# Fitting a nanobody to the helical face of a STAS domain

The site on this STAS domain-containing protein from Streptomycetaceae posed a problem of mixed chemistry. Its helices presented leucines and methionines interspersed with serines, threonines and arginines, so a binder had to cover nonpolar surface while accommodating polar groups that are costly to take out of water.

The target sequence: MTSTPRPDTAAETTAAGENRLHIPLHGDLDHENADTLVRDVTARLAARPGASDLRLDCAGLGHIDSMGLSALLMIHRHARAARVRLHLDDRPAHLERLLRLTGTLDHLTGQGGTQRGTEASQAEAPTDGPS

The starting binder, a nanobody of 119 residues: QVQLVESGGGLVQAGGSLRLSCAASGSTFGLMLTGWYRQAPGKQRELVATILSSGMTLYADSVKGRFTISRDNAKNTVYLQMNSLKPEDTAVYYCRHLLLRGGDYDDYWGQGTQVTVSS

The predicted pose of the binder on its target:
């Protein structure tokens, strides 16, 4: 049996065990791979609608340029829309410095203390009218 | 090497609007982002809005839906459109450029422009 199976778990997208997604990151994060990472993370979030936490293991991250920072912010945006808390685990010192210098650390790692309900209503994304 | 000049601040009634401008002179090669920050009396400076060189934007929750950051690359100028202003938006607003150069960061700040919102 082998099965012609019951419906595929990919189609049923169930949380695996711990309600957590863990994705190791390694190498540089720049224009060469930023879009691929966002697409991969977004697909994994969609495959696990019951997940409560997304953990990016950052220990192996190398150089990060502005496209890489944009990717992390987009991942946070997608996780927030899916009501998933983003964690940037094991940040190397150069990533920690970048996030602090850019003022994005708090946005990317969530607020301290207890998250209230996670029903943080995103204000409507700004629409740049015709300029 | 880079000089930032803010303009557009002033006194406005609650519910009103202002548009801040941040004009940069000098080379902005390596620009990662521009941020608008604000500091009310007795408070720490806080990030209001960011625009990355990619065009992606980020807003503090307190200003989402009311403020819009945008960039005109031809004029080397970043704008903060502030609508539906509230007294708690009263602060000095600072423009900041962060550049990545030679494996390190150059951090430039404007002198600030006062925004005062009266009730």
């Amino acid at each position: 049996m082998t099965s012609t199976p019951r419906p595929d778990t990919a189609a049923e997208t169930t949380a695996a065990g711990e309600n957590r997604l863990h994705i190791p990151l390694h190498g540089d994060l720049d224009h060469e791979n930023a879009d691929t990472l966002v697409r991969d993370v977004t697909a994994r979030l969609a495959a696990r609608p019951g997940a409560s936490d997304l953990r990016l293991d950052c220990a192996g991250l190398g150089h990060i340029d502005s496209m890489g920072l944009s990717a992390l912010l987009m991942i946070h945006r997608h996780a927030r829309a899916a009501r998933v808390r983003l964690h940037l685990d094991d940040r190397p010192a150069h990533l920690e410095r970048l996030l602090r210098l850019t003022g994005t650390l708090d946005h990317l790692t969530g607020q301290g203390g207890t998250q209230r309900g996670t029903e943080a209503s995103q204000a409507e994304a700004p629409t740049d009218g015709p300029s | 090497q880079v000089q930032l000049v803010e303009s557009g601040g002033g006194l406005v009634q609650a519910g009103g609007s202002l548009r801040l401008s941040c004009a940069a002179s000098g080379s902005t090669f390596g620009l990662m982002l521009t941020g608008w920050y604000r500091q009310a009396p007795g408070k720490q400076r806080e990030l209001v809005a960011t625009i990355l060189s990619s065009g992606m934007t980020l807003y503090a929750d307190s200003v989402k839906g009311r403020f819009t950051i945008s960039r005109d690359n031809a004029k080397n100028t970043v704008y903060l459109q502030m609508n539906s202003l509230k007294p708690e938006d009263t602060a000095v607003y600072y423009c900041r450029h962060l550049l990545l150069r030679g494996g390190d960061y150059d951090d430039y700040w404007g002198q600030g422009t006062q925004v005062t919102v009266s009730s």

All structures and changes in binding described here were computed, not measured. Numbering runs sequentially along each chain and follows no antibody scheme. Each step made one or more replacements in the template, meaning the best design up to that point.

## Step 1: M to N at position 32

For M to N at position 32, predicted binding to the target was far lower. In CDR1, M32 had rested against the target's D65, S66 and L98, whereas the variant could not be placed reliably. Asparagine is shorter and more polar, and probably could not supply the same packing. The starting design remained the template.

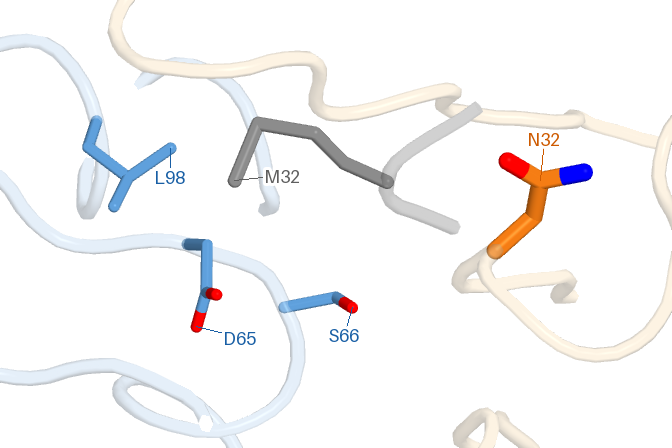
M to N at position 32, with the old side chain in gray, the new one in orange and the target's D65, S66 and L98 in blue. Only one of the repeated predictions is pictured each time, with dashes for its possible hydrogen bonds; the text follows the consensus of the predictions, so the two can differ.

## Step 2: L to F at position 33, S to V at 54, L to Y at 58

L to F at position 33, S to V at 54 and L to Y at 58 left the modelled hold on the target much looser. In the template, L33 had packed against the target's T102, S54 had hydrogen bonded to its S70, and L58 had met its H107. Valine removed a hydroxyl and the rings added bulk, but without a credible complex the causes could not be separated. None was kept.

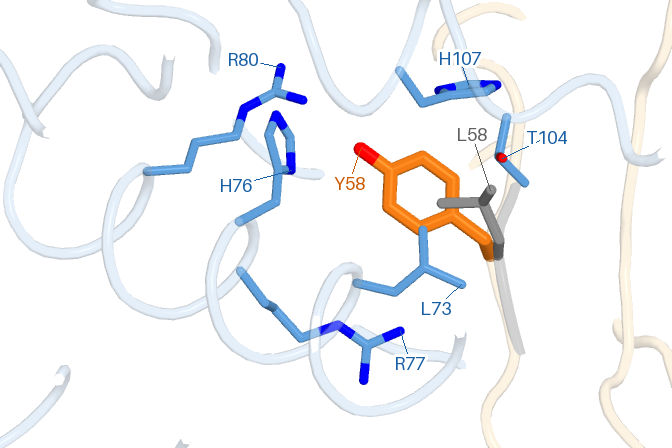
L to Y at position 58, with the variant overlaid on the template's pose near the target's L73, R77 and H107.

## Step 3: T to I at position 28, L to N at 58, D to Y at 106

The sequence containing T to I at position 28, L to N at 58 and D to Y at 106 was predicted to bind more loosely, and was dropped. Position 28 had no stable contact before or after, and Y106 only grazed the target's P130. In CDR2, N58 gave up leucine's contact with target H107. The binder also shifted, separating its L52 from target L73, its L98 from target T102, and its D104 from a salt bridge with target R97.

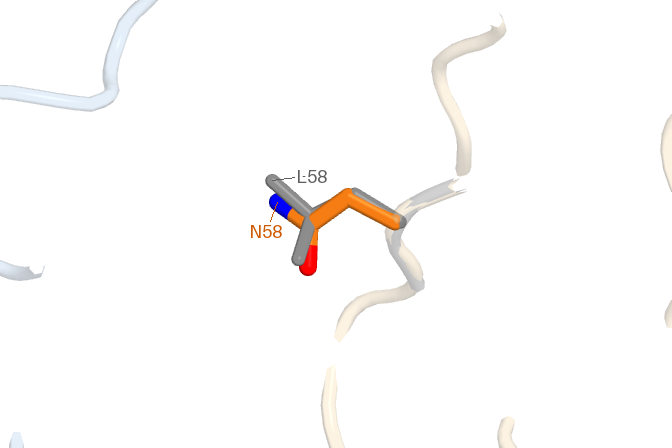
L to N at position 58, with the old binder overlaid on the new pose and no target residue near enough to draw.

## Step 4: L to M at position 33, L to H at 52, L to T at 100

Computed binding after L to M at position 33, L to H at 52 and L to T at 100 was far worse than that of the template, which stood. No dependable pose emerged. The binder's L52 had sat against the target's L69, S70 and L73, where a polar imidazole plausibly fitted badly. However, L33 on target T102 changed too, as did L100, which had merely brushed target H63.

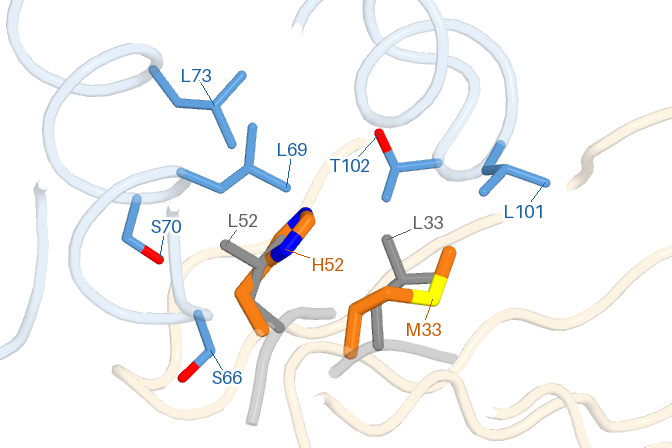
L to H at position 52 and L to M at 33, beside the target's L69, S70, L73 and T102.

## Step 5: L to D at position 52, S to D at 54, L to N at 58

Incorporating L to D at position 52, S to D at 54 and L to N at 58 sharply reduced predicted affinity, and the variant was set aside without a convincing pose. These CDR2 positions had faced the target's L69, S70, L73 and H107. Burying carboxylates against a largely uncharged surface was probably expensive, especially with the leucine packing gone.

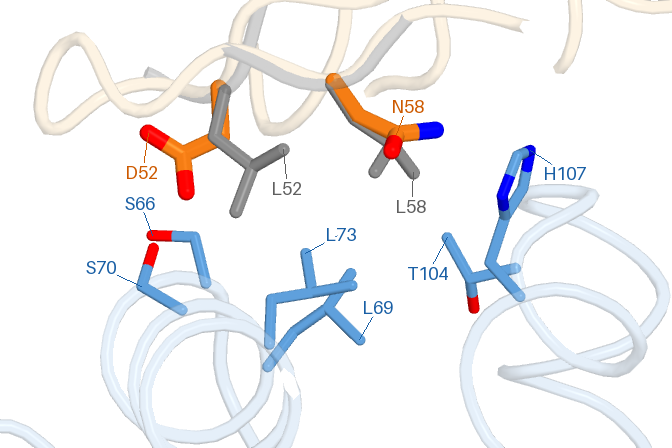
L to N at position 58 and L to D at 52, overlaid on the template's pose near the target's L69, S70, L73 and H107.

## Step 6: M to F at position 56

For M to F at position 56, predicted binding was higher. This CDR2 methionine had lain against the target's S70, L73 and M74. With a shift in pose, phenylalanine covered L73, M74 and R77, further along the same helix. A broad, rigid ring likely suited those nonpolar side chains and the aliphatic stem of the arginine. F56 entered the template.

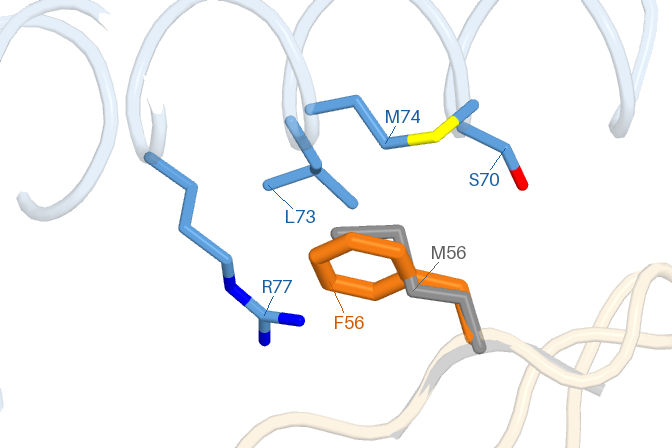
M to F at position 56, with the old binder overlaid on the new pose beside the target's S70, L73, M74 and R77.

## Step 7: L to N at position 58

L to N at position 58 left the predicted hold looser than the new template's. As in step 3, the contact with target H107 vanished, the binder moved, and its L52 came away from target L73. Here the replacement acted alone, suggesting that L58 both supplied packing and helped seat the rest of CDR2. Leucine stayed.

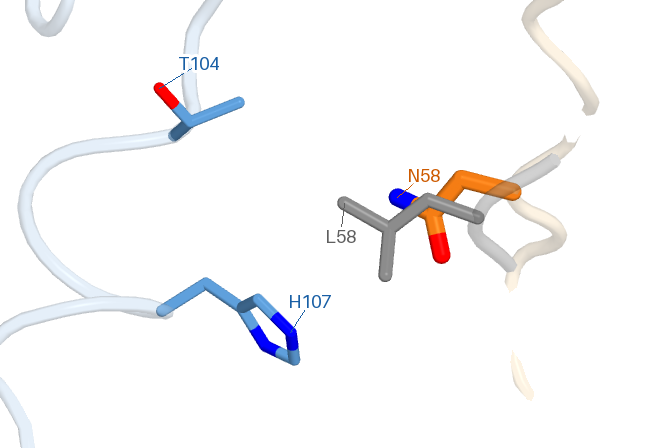
L to N at position 58, beside the target's T104 and H107.

## Step 8: F to Y at position 56, L to R at 98, D to G at 107

The sequence containing F to Y at position 56, L to R at 98 and D to G at 107 bound far more loosely in the prediction, and was discarded. It had no trustworthy pose. Arginine put a charge where the binder's L98, in CDR3, had met target L101, and tyrosine added a hydroxyl to the ring on target L73 and M74. Either could have hurt, while the binder's D107 had had no stable contact to lose.

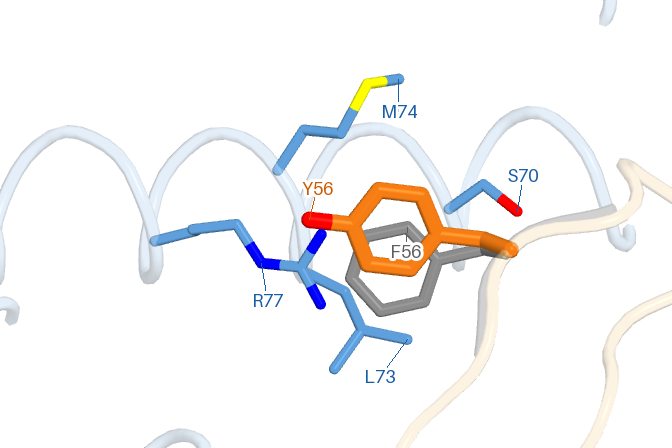
F to Y at position 56, overlaid on the template's pose beside the target's S70, L73, M74 and R77.

## Step 9: S to R at position 53, S to G at 54, R to K at 96

Modelled binding after S to R at position 53, S to G at 54 and R to K at 96 was far worse, so the template stood. R53 preserved the hydrogen bond to target S66, and K96 the one to the backbone of target L101. In the shifted pose, the binder's Y105 even gained a bond to the backbone of target I64. Glycine, however, lost serine's bond to target S70, a plausible but unisolated cause.

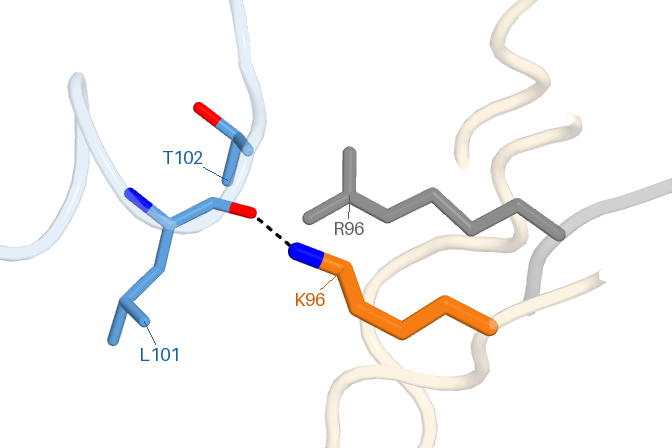
R to K at position 96, beside the target's L101 and T102.

## Step 10: M to F at position 32, S to G at 53, T to I at 57

Incorporating M to F at position 32, S to G at 53 and T to I at 57 boosted predicted affinity. F32 kept methionine's partners and also reached the target's L69 and T102. G53 and I57 gave up hydrogen bonds to target S66 and R77, respectively, retaining only light contact. As the binder resettled, its S54 packed against target M67 and its F56 against target S70. Broader packing seemed to outweigh the lost bonds, though the credit belonged to the set. All three were carried forward.

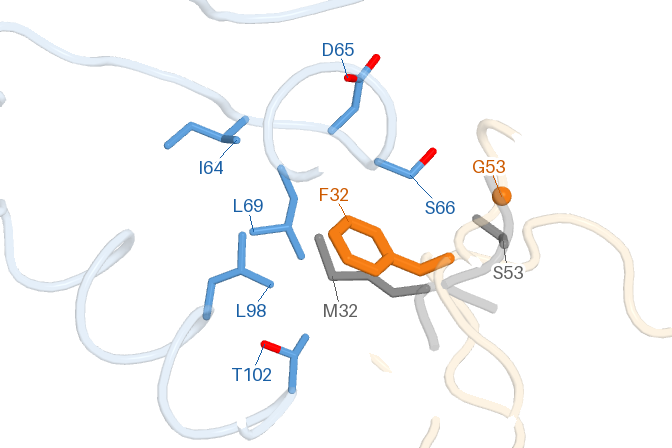
M to F at position 32 and S to G at 53, beside the target's D65, S66, L69, L98 and T102.

## Step 11: L to I at position 33, F to P at 56, L to F at 98

For L to I at position 33, F to P at 56 and L to F at 98, computed binding was far lower, with no reliable placement. Proline removed the ring spanning the target's S70, L73, M74 and R77, and may have distorted CDR2. The other replacements reshaped side chains that had met target T102 and L101. The template was unchanged.

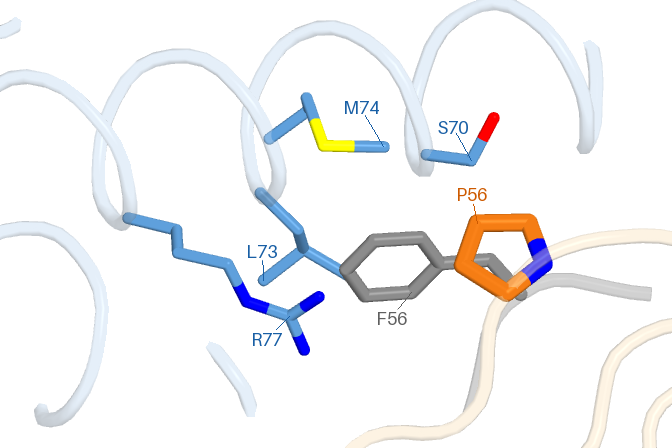
F to P at position 56, overlaid on the template's pose beside the target's S70, L73, M74 and R77.

## Step 12: D to S at position 107

D to S at position 107 left the modelled hold looser, and was not adopted. The CDR3 aspartate had only skimmed target L101. Serine hydrogen bonded to target D128, and the framework's Y37, R45 and Y94 picked up packing on the target's P126 or P130. Meanwhile the binder's L98 lost target L101. Contacts near the target's C terminus were apparently poor compensation for packing on the helix.

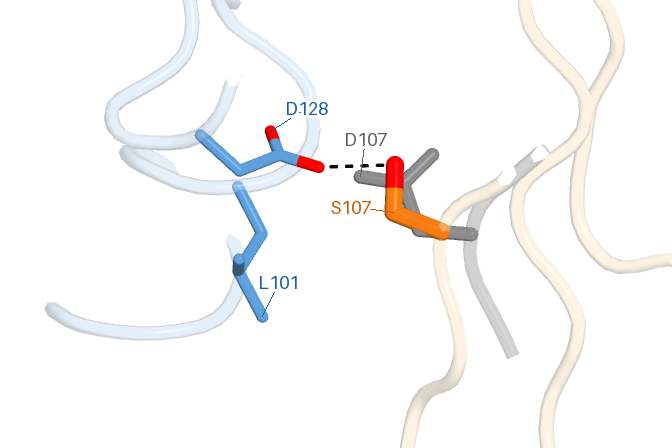
D to S at position 107, with the target's L101 and D128.

## Step 13: G to K at position 53, L to Y at 58, Y to F at 105

The sequence containing G to K at position 53, L to Y at 58 and Y to F at 105 was predicted to bind far more loosely, and was dropped. The pose moved, yet K53 still grazed target S66, Y58 still met target L73 and H107, and F105 still covered target L98 and L101. These contacts did not explain the loss.

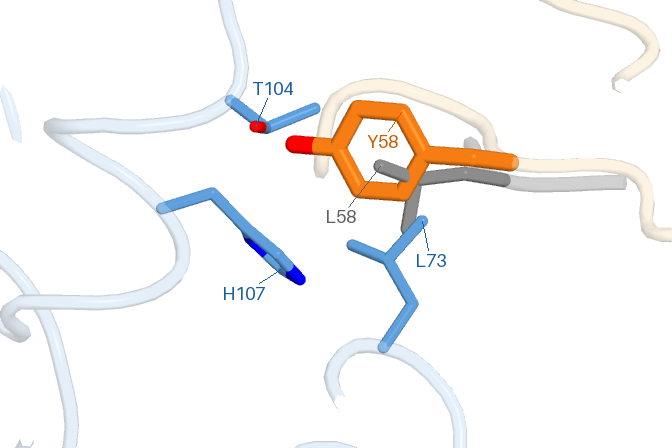
L to Y at position 58, beside the target's L73, T104 and H107.

## Step 14: D to E at position 106

Predicted binding after D to E at position 106 was on par with that of the template, which was retained. Neither acid made a lasting contact, and the charge was conserved. A backbone hydrogen bond between the binder's S54 and target S66 disappeared without evident cost.

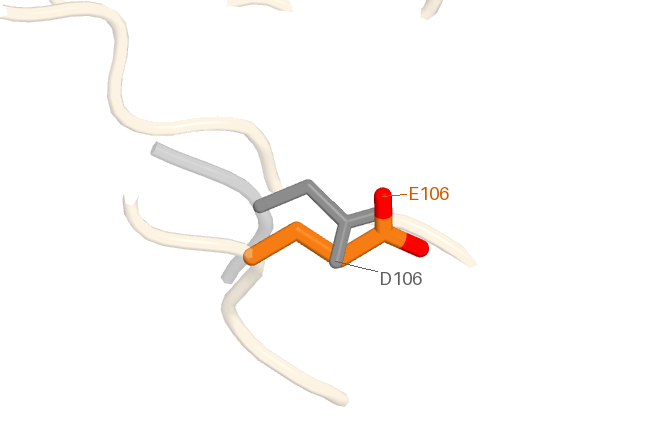
D to E at position 106, with no target residue near enough to draw.

## Step 15: S to V at position 54, F to Y at 56, I to Y at 57

Incorporating S to V at position 54, F to Y at 56 and I to Y at 57 greatly reduced expected affinity. In a shifted pose, V54 lacked serine's hydrogen bonds to target S66 and S70 and scarcely reached M67. Y56 lost the packing on target R77, and Y57 made no stable contact. The missing serine hydroxyl was again a reasonable suspect, though not the only one. None was kept.

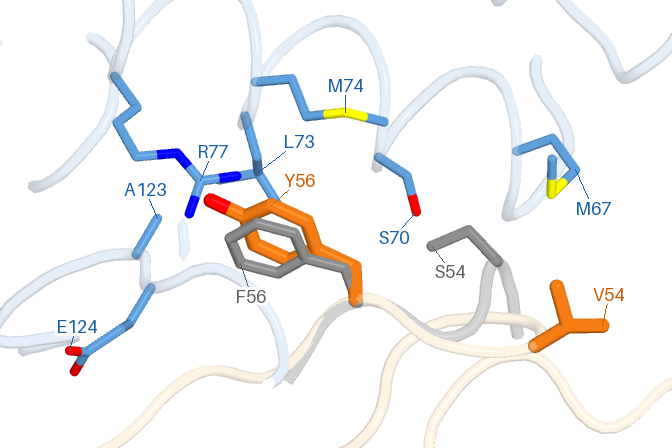
F to Y at position 56 and S to V at 54, with the old binder overlaid on the new pose near the target's M67, S70, L73, M74 and R77.

## Step 16: L to A at position 33, S to R at 54, Y to R at 105

For L to A at position 33, S to R at 54 and Y to R at 105, predicted binding was far lower, and the template stood. No well-defined complex formed. Alanine probably fell short of target T102, while the arginines brought bulk and charge to the serine's place by target S70, and charge to the ring's place on target L98 and L101.

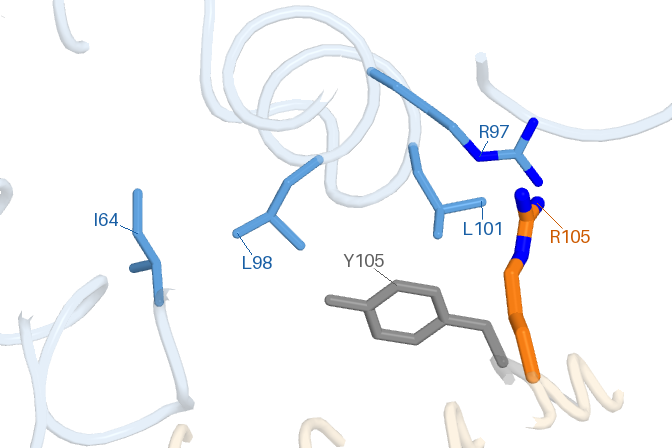
Y to R at position 105, overlaid on the template's pose beside the target's I64, R97, L98 and L101.

## Step 17: F to Q at position 56

F to Q at position 56 left the computed hold much looser. The binder shifted, and glutamine packed against and hydrogen bonded to target S70 but abandoned L73, M74 and R77. Nonpolar coverage here was evidently worth more than an added hydrogen bond. Phenylalanine stayed.

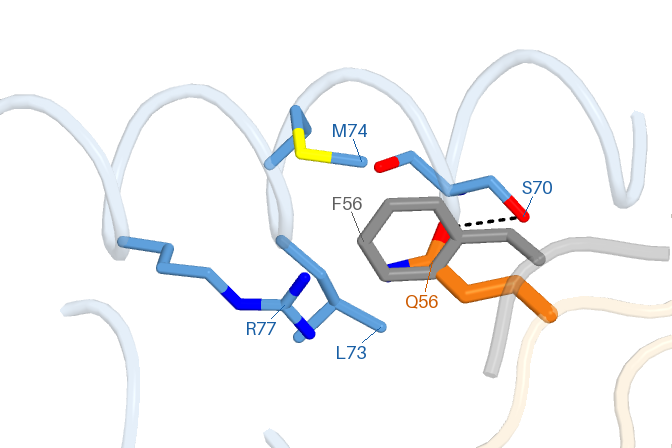
F to Q at position 56, beside the target's S70, L73, M74 and R77.

## Step 18: T to I at position 28, R to L at 96, D to S at 107

The sequence containing T to I at position 28, R to L at 96 and D to S at 107 was predicted to bind more tightly, and became the template. I28 made no stable contact. L96 exchanged arginine's hydrogen bond to the backbone of target L101 for a light touch, S107 skimmed target L101 and E124, and the framework's Y37 gained packing on target T102. Since S107 alone had been unfavorable, context mattered. Removing both charges near target L101 may have eased burial, but no variant tested L96 alone.

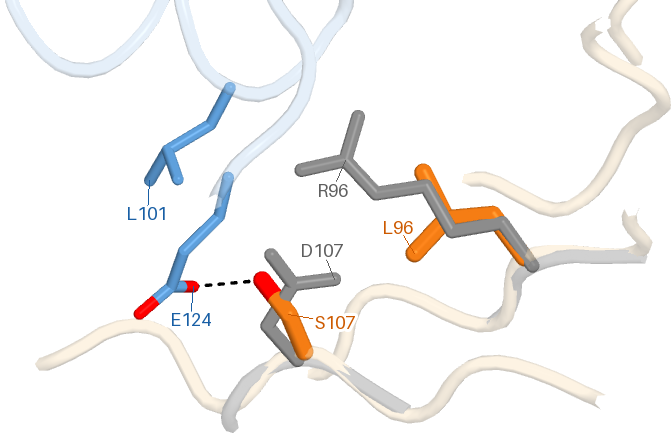
R to L at position 96 and D to S at 107, with the old binder overlaid on the new pose near the target's L101 and E124.

## The resulting design and what the target wanted

The best design overall came from step 18: QVQLVESGGGLVQAGGSLRLSCAASGSIFGLFLTGWYRQAPGKQRELVATILGSGFILYADSVKGRFTISRDNAKNTVYLQMNSLKPEDTAVYYCLHLLLRGGDYDSYWGQGTQVTVSS

It carried I28, F32, G53, F56, I57, L96 and S107, and was predicted to bind far better than the start, through a confidently modelled interface.

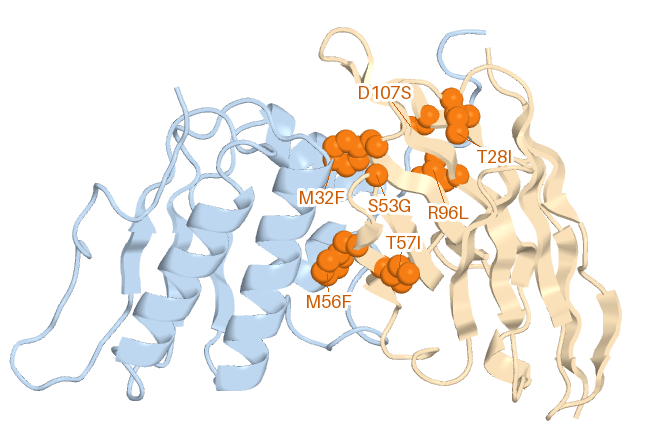
The whole final complex, with the target in pale blue, the binder in pale orange and the side chains that differ from the start as orange spheres.

The predictions favored broad nonpolar coverage of the helices. In CDR2, that meant L52 against the target's L69 and L73, F56 across its L73, M74 and R77, and L58 against its L73 and H107. Positions 56 and 58 had support from single replacements, as did a nonpolar side chain at 32, where phenylalanine finally covered target D65, S66, L69 and L98. The binder's L33 on target T102 and its Y105 on target L98 and L101 extended this surface.

Polar groups in the favored design had specific partners: the small S54 bonded to target S66 and S70, Y37 and Y105 to the target backbone at T102 and I64, and D61 formed a salt bridge with target R80. The predictions most directly disfavored polar amides at binder positions 32, 56 and 58. Less certainly, because the replacements came in groups, they argued against losing serine at 54, placing tyrosine at 56 or 58 or proline at 56, and introducing charge at 52, 53, 54, 98 or 105.